Interviewer: What is the target, and what is its site like?

Designer: It is a DUF86 domain-containing protein from Campylobacterota, and the site is a mostly helical surface mixing charged and hydrophobic side chains. All structures and binding outcomes here are computational estimates, and none has been measured.

Interviewer: The target's sequence is: MDKANISELIHFILQSIHLIKERFAPINSSDDFLANNDGLMRLDAISMRLQSIGEALKNIDKKERDFLLQVADKTYWSKIIKTREILTHHYIDIDAETIYDICSEKLDELEDNILKLQSKL

The starting design, a 74-residue minibinder, is: MSKREKEAVFEFLKSVYKNGNREQRREIREIFEEFLAGEEDEEDLKEFISKAKKFAEKYGQLKDILLDFLKKLQ

This is the structural model for those sequences.
Amino acid sequence: MDKANISELIHFILQSIHLIKERFAPINSSDDFLANNDGLMRLDAISMRLQSIGEALKNIDKKERDFLLQVADKTYWSKIIKTREILTHHYIDIDAETIYDICSEKLDELEDNILKLQSKL
Amino acid sequence: MSKREKEAVFEFLKSVYKNGNREQRREIREIFEEFLAGEEDEEDLKEFISKAKKFAEKYGQLKDILLDFLKKLQ
Repeated sequence: MDKANISELIHFILQSIHLIKERFAPINSSDDFLANNDGLMRLDAISMRLQSIGEALKNIDKKERDFLLQVADKTYWSKIIKTREILTHHYIDIDAETIYDICSEKLDELEDNILKLQSKL
Repeated sequence: MSKREKEAVFEFLKSVYKNGNREQRREIREIFEEFLAGEEDEEDLKEFISKAKKFAEKYGQLKDILLDFLKKLQ
């Protein structure tokens, strides 16, 4: 439908993934996030970017109902969109470990799926 | 009934999350993520409870703890 708006949101998501990876690069365990002010600043920045990615995906889904389903099922996208609710409702230790696990385990698949979506424009 | 059972399972998983190991915490997060990803309707609630029971059975002693939470709210 509105390919320019969806393209803008996809670009935002890809940029956000790259920034998260850059901010995550010196982090070797979830404890590193909590070790000092630099770690805490990285944790906060990554958390905000993950929330922004979820909002951008929600906006794509609003603009073009079935666009996301071309590359992954509804459950996959819902988990990502709903992750911000887990991130806003948690203990500090749970946040750092959860953020670490997302950054170390889930970003590559997300990036691949977003690149596939970009190719569908 | 389903509401009280959901509450008991929720409190059980939160308690284990605080006191468990990293592997248990990862499994618990996945259980919550799958539930929150859906519509939170009766079918999703049944699946959530089923997964929590399977998790409790996997880790032996947790089965009795889950049953205790369920009894307290019944």

What does the binder mutation Y17W do?

Designer: Y17 sits in helix 1 and has no assignable contacts, because the model cannot place the starting design reliably. The variant ranks lower. Its placement is also uncertain, so contacts offer no explanation.

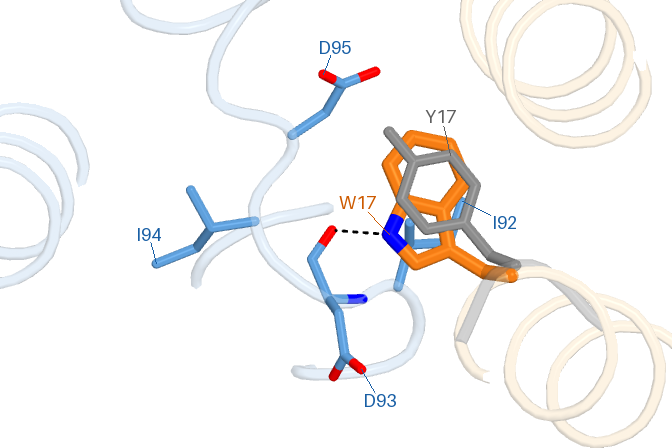
Y17W near target I92, D93, I94 and D95, with the old side chain gray, the new one orange and target residues blue. Throughout, dashed lines are the polar contacts of just the one model drawn; some don't hold up in repeat predictions, and the text doesn't count them.

Interviewer: What about L36D with A37D?

Designer: These helix 2 residues have no known partners yet. With both turned acidic, the design ranks worse. It still lacks a dependable pose, and neither mutation can be blamed alone.

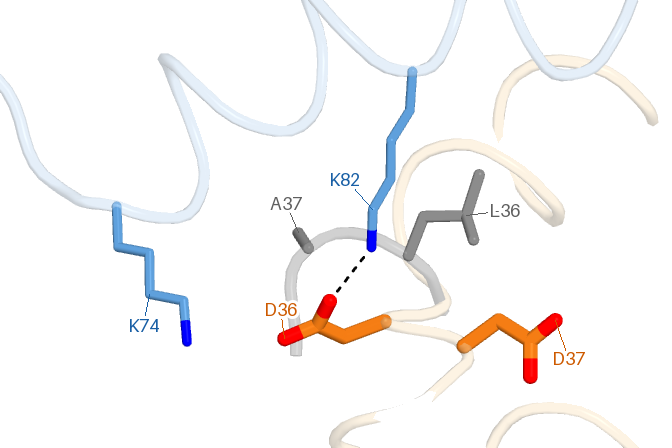
L36D and A37D with target K74 and K82.

Interviewer: And R29S?

Designer: This removes a long, positive side chain from helix 2, its contacts likewise unknown. Predicted affinity falls, with no trustworthy pose to show why.

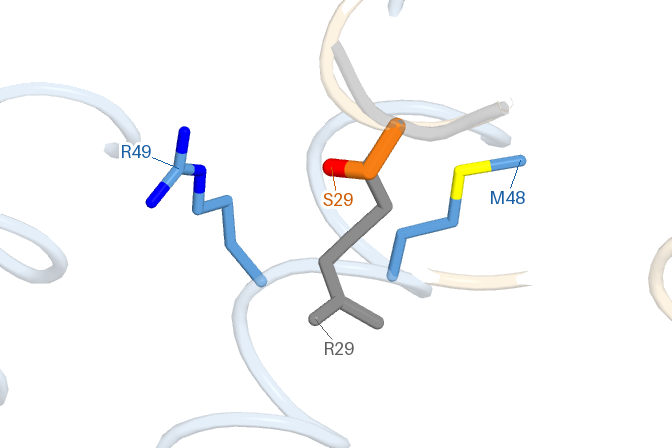
R29S with target M48 and R49.

Interviewer: How does A37Q fare?

Designer: The small alanine, still without a defined partner, becomes a longer polar residue. The variant ranks lower and finds no settled position, so the starting design remains the current lead.

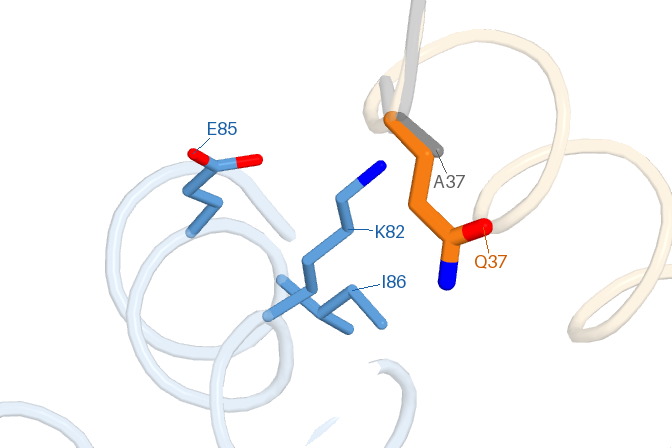
A37Q with target K82, E85 and I86.

Interviewer: What happens with F10W?

Designer: F10, in helix 1, has no reliable contacts either. The variant ranks far higher and becomes the current lead. A credible pose appears, with W10 resting against target I86, H89 and Y91. The larger ring probably covers enough of this hydrophobic and aromatic patch to anchor the binder.

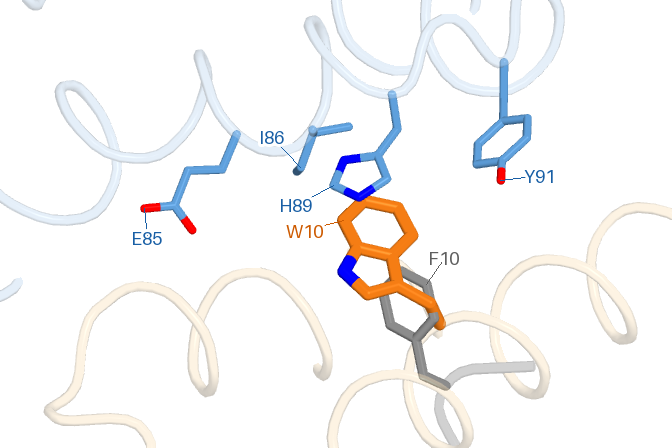
F10W with target E85, I86, H89 and Y91.

Interviewer: On that background, what do E34K and E39S do?

Designer: Binder E34 in helix 2 only grazes target K79, and E39 in the following loop brushes target K74. The pair is expected to reduce affinity. K34 still grazes K79, while S39 has no lasting partner. Target E97 loses its hydrogen bond from binder Y17 and its salt bridge with binder R29, though binder Y17 and R25 now pack against it. Removing negative charge near target lysines may hurt, but the mutations are not separated.

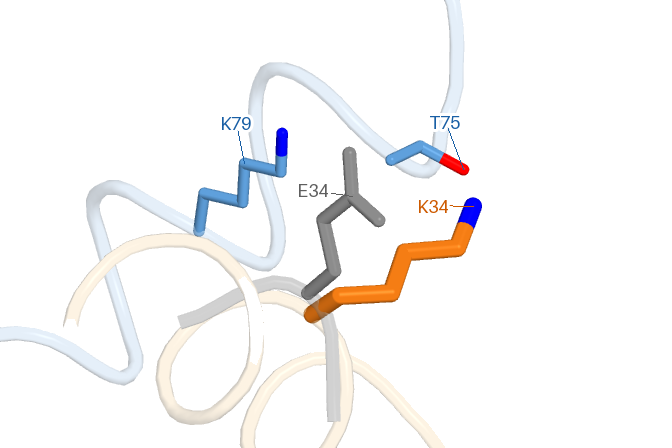
E34K with target T75 and K79.

Interviewer: What about R29N?

Designer: In the current lead, R29 lies against target E97 and T98, forms salt bridges with E97 and D101, and hydrogen-bonds to T98. With asparagine, predicted affinity falls sharply. The pose becomes uncertain, plausibly because a short, neutral amide cannot bridge those acids.

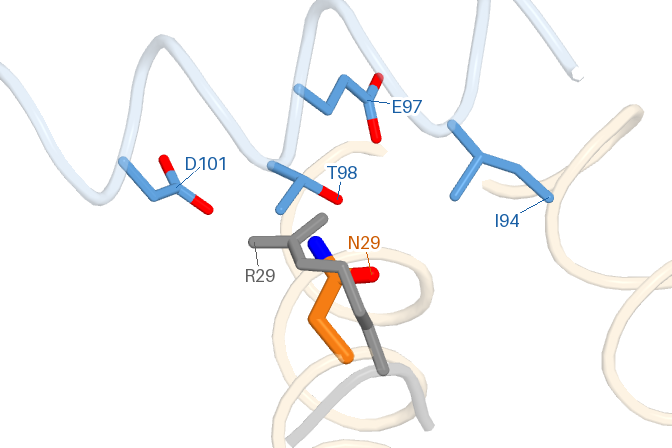
R29N with target I94, E97, T98 and D101.

Interviewer: And E33D?

Designer: E33, in helix 2, leans on target I86 and forms a salt bridge with target K106. The variant ranks far worse, and the model can no longer place it with confidence. Aspartate keeps the charge but is one carbon shorter, so reach seems to matter.

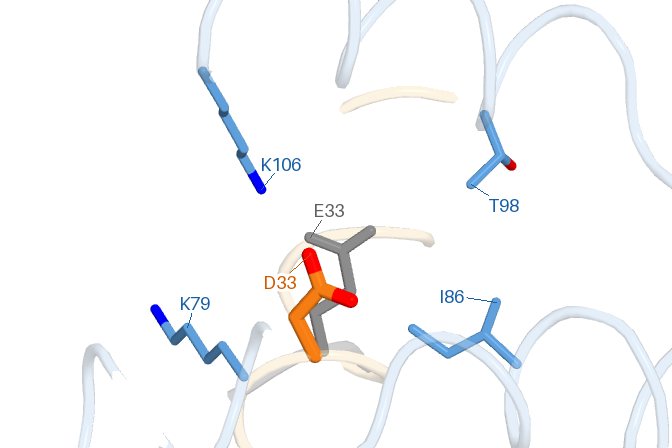
E33D with target K79, I86, T98 and K106.

Interviewer: What does L36Y do?

Designer: L36 nestles against target I86, and its backbone hydrogen-bonds to target K82. By the model, the variant is far less likely to bind. No clear pose survives, perhaps because a bulky ring cannot fit where leucine does.

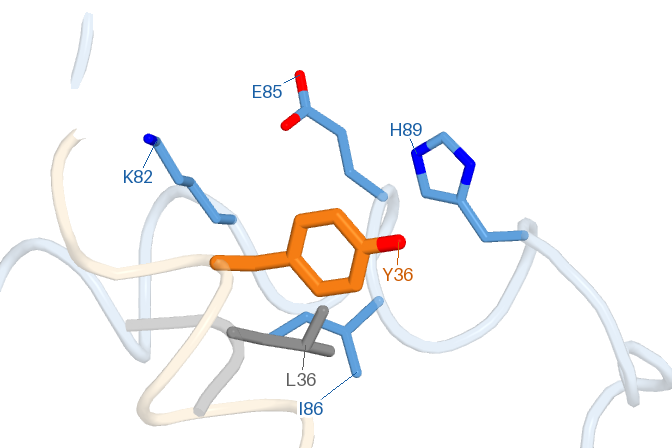
L36Y with target K82, E85, I86 and H89.

Interviewer: How does the round with R29Y go?

Designer: It replaces the arginine that engages target E97, T98 and D101, and the design ranks lower. Y29 packs against target I86 and T98 but makes no salt bridges, a likely cost. Hydrogen bonds from binder K14 to target Y91 and from binder Y17 to target E97 also disappear, and binder E33 shifts from target I86 to K79.

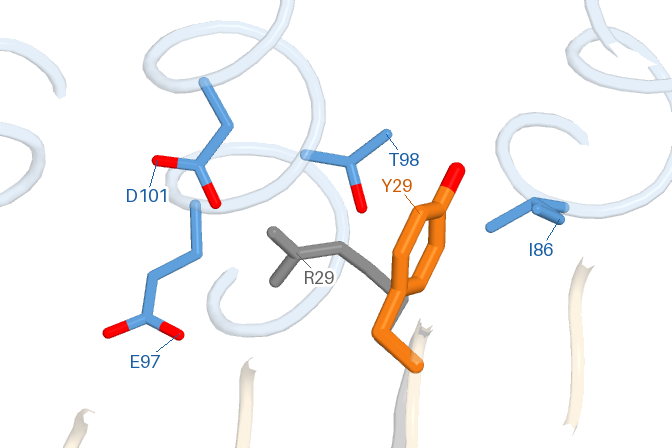
R29Y with target I86, E97, T98 and D101.

Interviewer: What about I28M?

Designer: I28 is in helix 2 and makes no consistent contact with the target. Predicted affinity rises, so I28M joins F10W in the current lead. Methionine has no regular target partner either, so contacts do not explain the gain. An effect on the binder's own packing is possible.

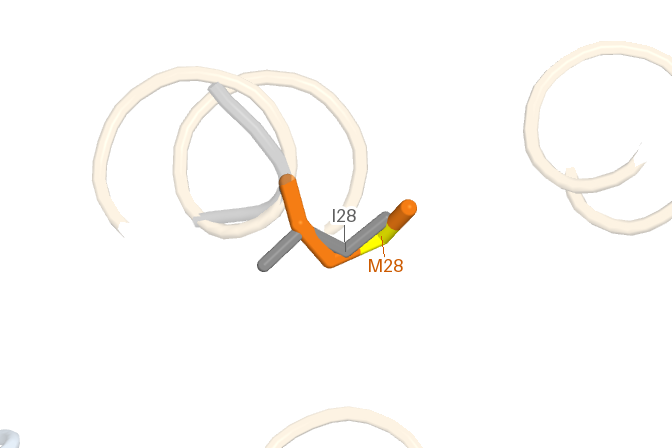
I28M, with no target residue close enough to be drawn.

Interviewer: What does R29Y do with M28 in place?

Designer: Here R29 packs against and hydrogen-bonds to target T98, and pairs with target D101. The variant ranks far lower. It has no reliable pose, which again suggests that the arginine's polar contacts help seat the binder.

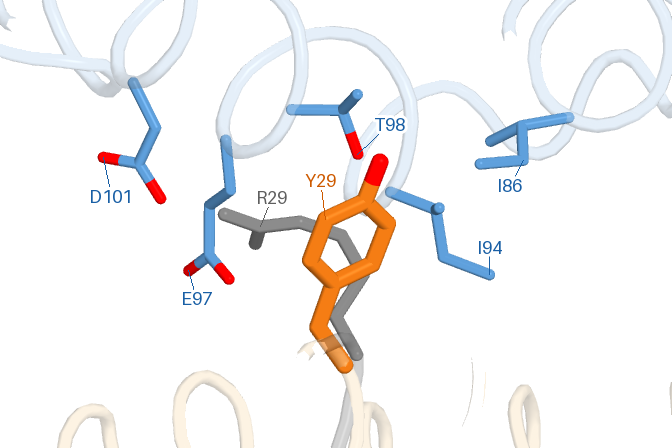
R29Y with target I86, I94, E97, T98 and D101.

Interviewer: And F32Y with E40Q?

Designer: F32 in helix 2 rests on target I86, and E40 in the loop forms a salt bridge with target K82. Together the mutations are expected to enhance affinity, and both are carried forward. Y32 keeps the I86 contact, while Q40 hydrogen-bonds to target E85. Binder W10 gains packing against target I94, as does binder L36 against E85. The fit may be snugger, but neither mutation can take the credit alone.

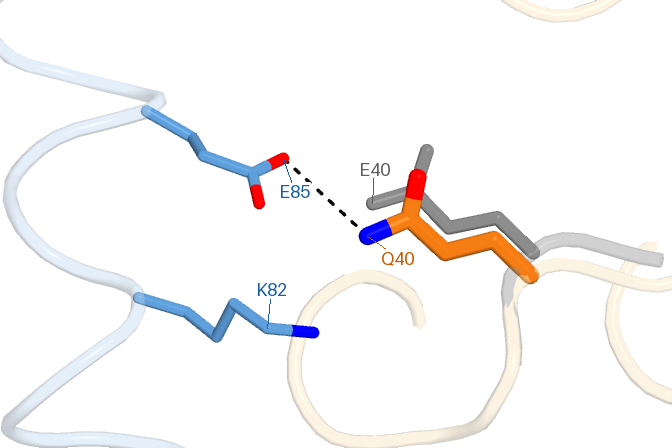
E40Q with target K82 and E85.

Interviewer: How do K14Q and Q40K fare?

Designer: K14 in helix 1 lies along target Y91, and Q40 has that hydrogen bond to target E85. Predicted affinity falls steeply. Q14 keeps the packing and adds a hydrogen bond to Y91, while K40 forms a salt bridge with E85 but sits close to target K82. Repulsion between those lysines may outweigh the new bonds, though K14Q could also contribute.

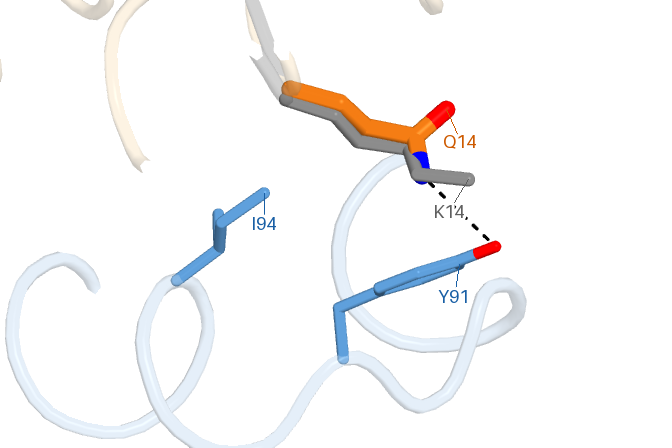
K14Q with target Y91 and I94.

Interviewer: What happens with A37Y?

Designer: A37 tucks against target S78 and K79, with a backbone hydrogen bond to S78. The design ranks far worse. Y37 retains that bond and the K79 contact but loses the packing against S78. Binder E34 loses a salt bridge to K79, while binder G38 gains a backbone hydrogen bond to target K82. The ring probably nudges this end of the helix out of place.

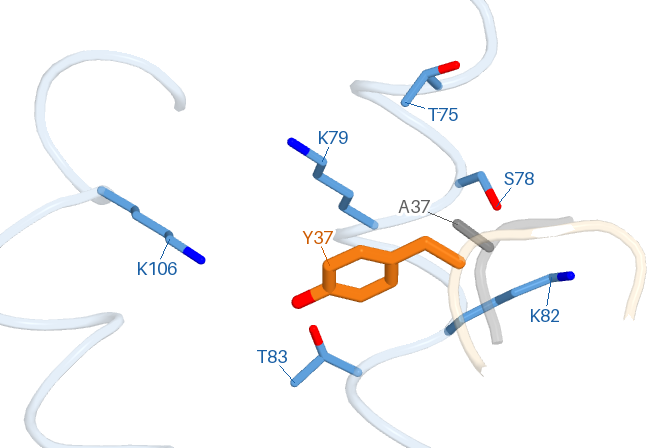
A37Y with target T75, S78, K79 and K82.

Interviewer: What about R26K?

Designer: R26, in helix 2, packs against target D101 and forms salt bridges with it and target E105. Lysine ranks better and enters the current lead. It keeps the D101 packing and the E105 bridge but gives up the D101 bridge, so the contacts do not account for the improvement.

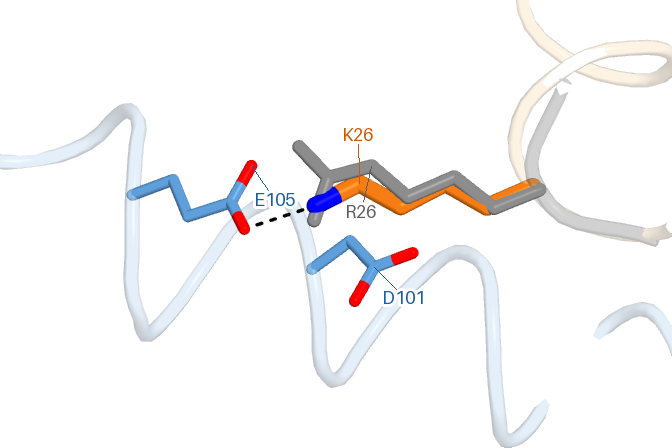
R26K with target D101 and E105.

Interviewer: And R29Y on this background?

Designer: R29 still holds target T98 through packing and a hydrogen bond, and target D101 through a salt bridge. The mutation is expected to reduce affinity greatly. Y29 settles against target I86 and T98, and binder E33 again moves from I86 to target K79. Binder Y17 loses its hydrogen bond to target E97, and binder L36 its packing against target E85. Aromatic packing apparently cannot replace arginine's charge and hydrogen bonding.

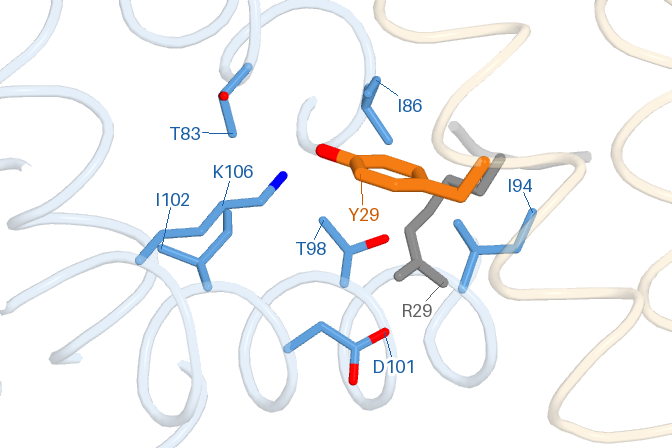
R29Y with target I86, I94, T98 and D101.

Interviewer: Which design is best overall?

Designer: The one carrying F10W, R26K, I28M, F32Y and E40Q. It ranks far higher than the start, and its interface is predicted with confidence. Its sequence is: MSKREKEAVWEFLKSVYKNGNREQRKEMREIYEEFLAGEQDEEDLKEFISKAKKFAEKYGQLKDILLDFLKKLQ

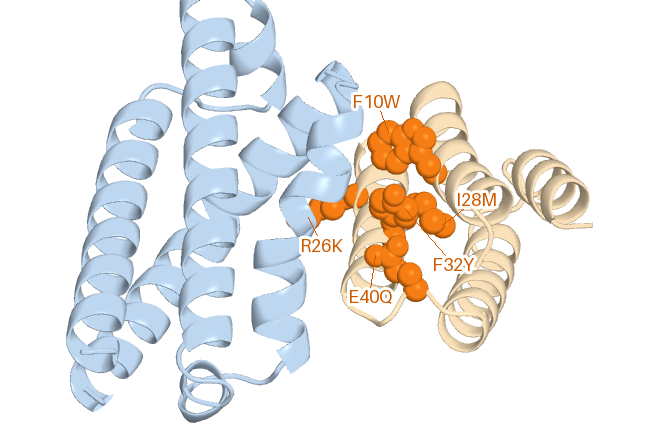
The whole final complex, with the target pale blue, the binder pale orange and side chains that differ from the start as orange spheres.

Interviewer: What does this target want from a binder?

Designer: The predictions favor covering target I86, H89, Y91 and I94. On the binder's helix 1, tryptophan at position 10 has the clearest support, with L13, K14 and Y17 packing alongside. From helix 2, Y32, E33 and L36 gather around target I86.

They also favor positive side chains facing target E97, D101 and E105, supplied by binder R22, R25, K26 and R29. Arginine at 29, which also hydrogen-bonds to target T98, outranks serine, asparagine and tyrosine. Methionine is preferred to isoleucine at binder position 28 for unclear reasons, and Y32 and Q40 are supported only as a pair.

By the model, a binder should avoid shortening E33 or putting a bulky tyrosine in place of L36 or A37. Adding lysines near target K79 and K82 also looks unfavorable, though that evidence comes only from paired mutations.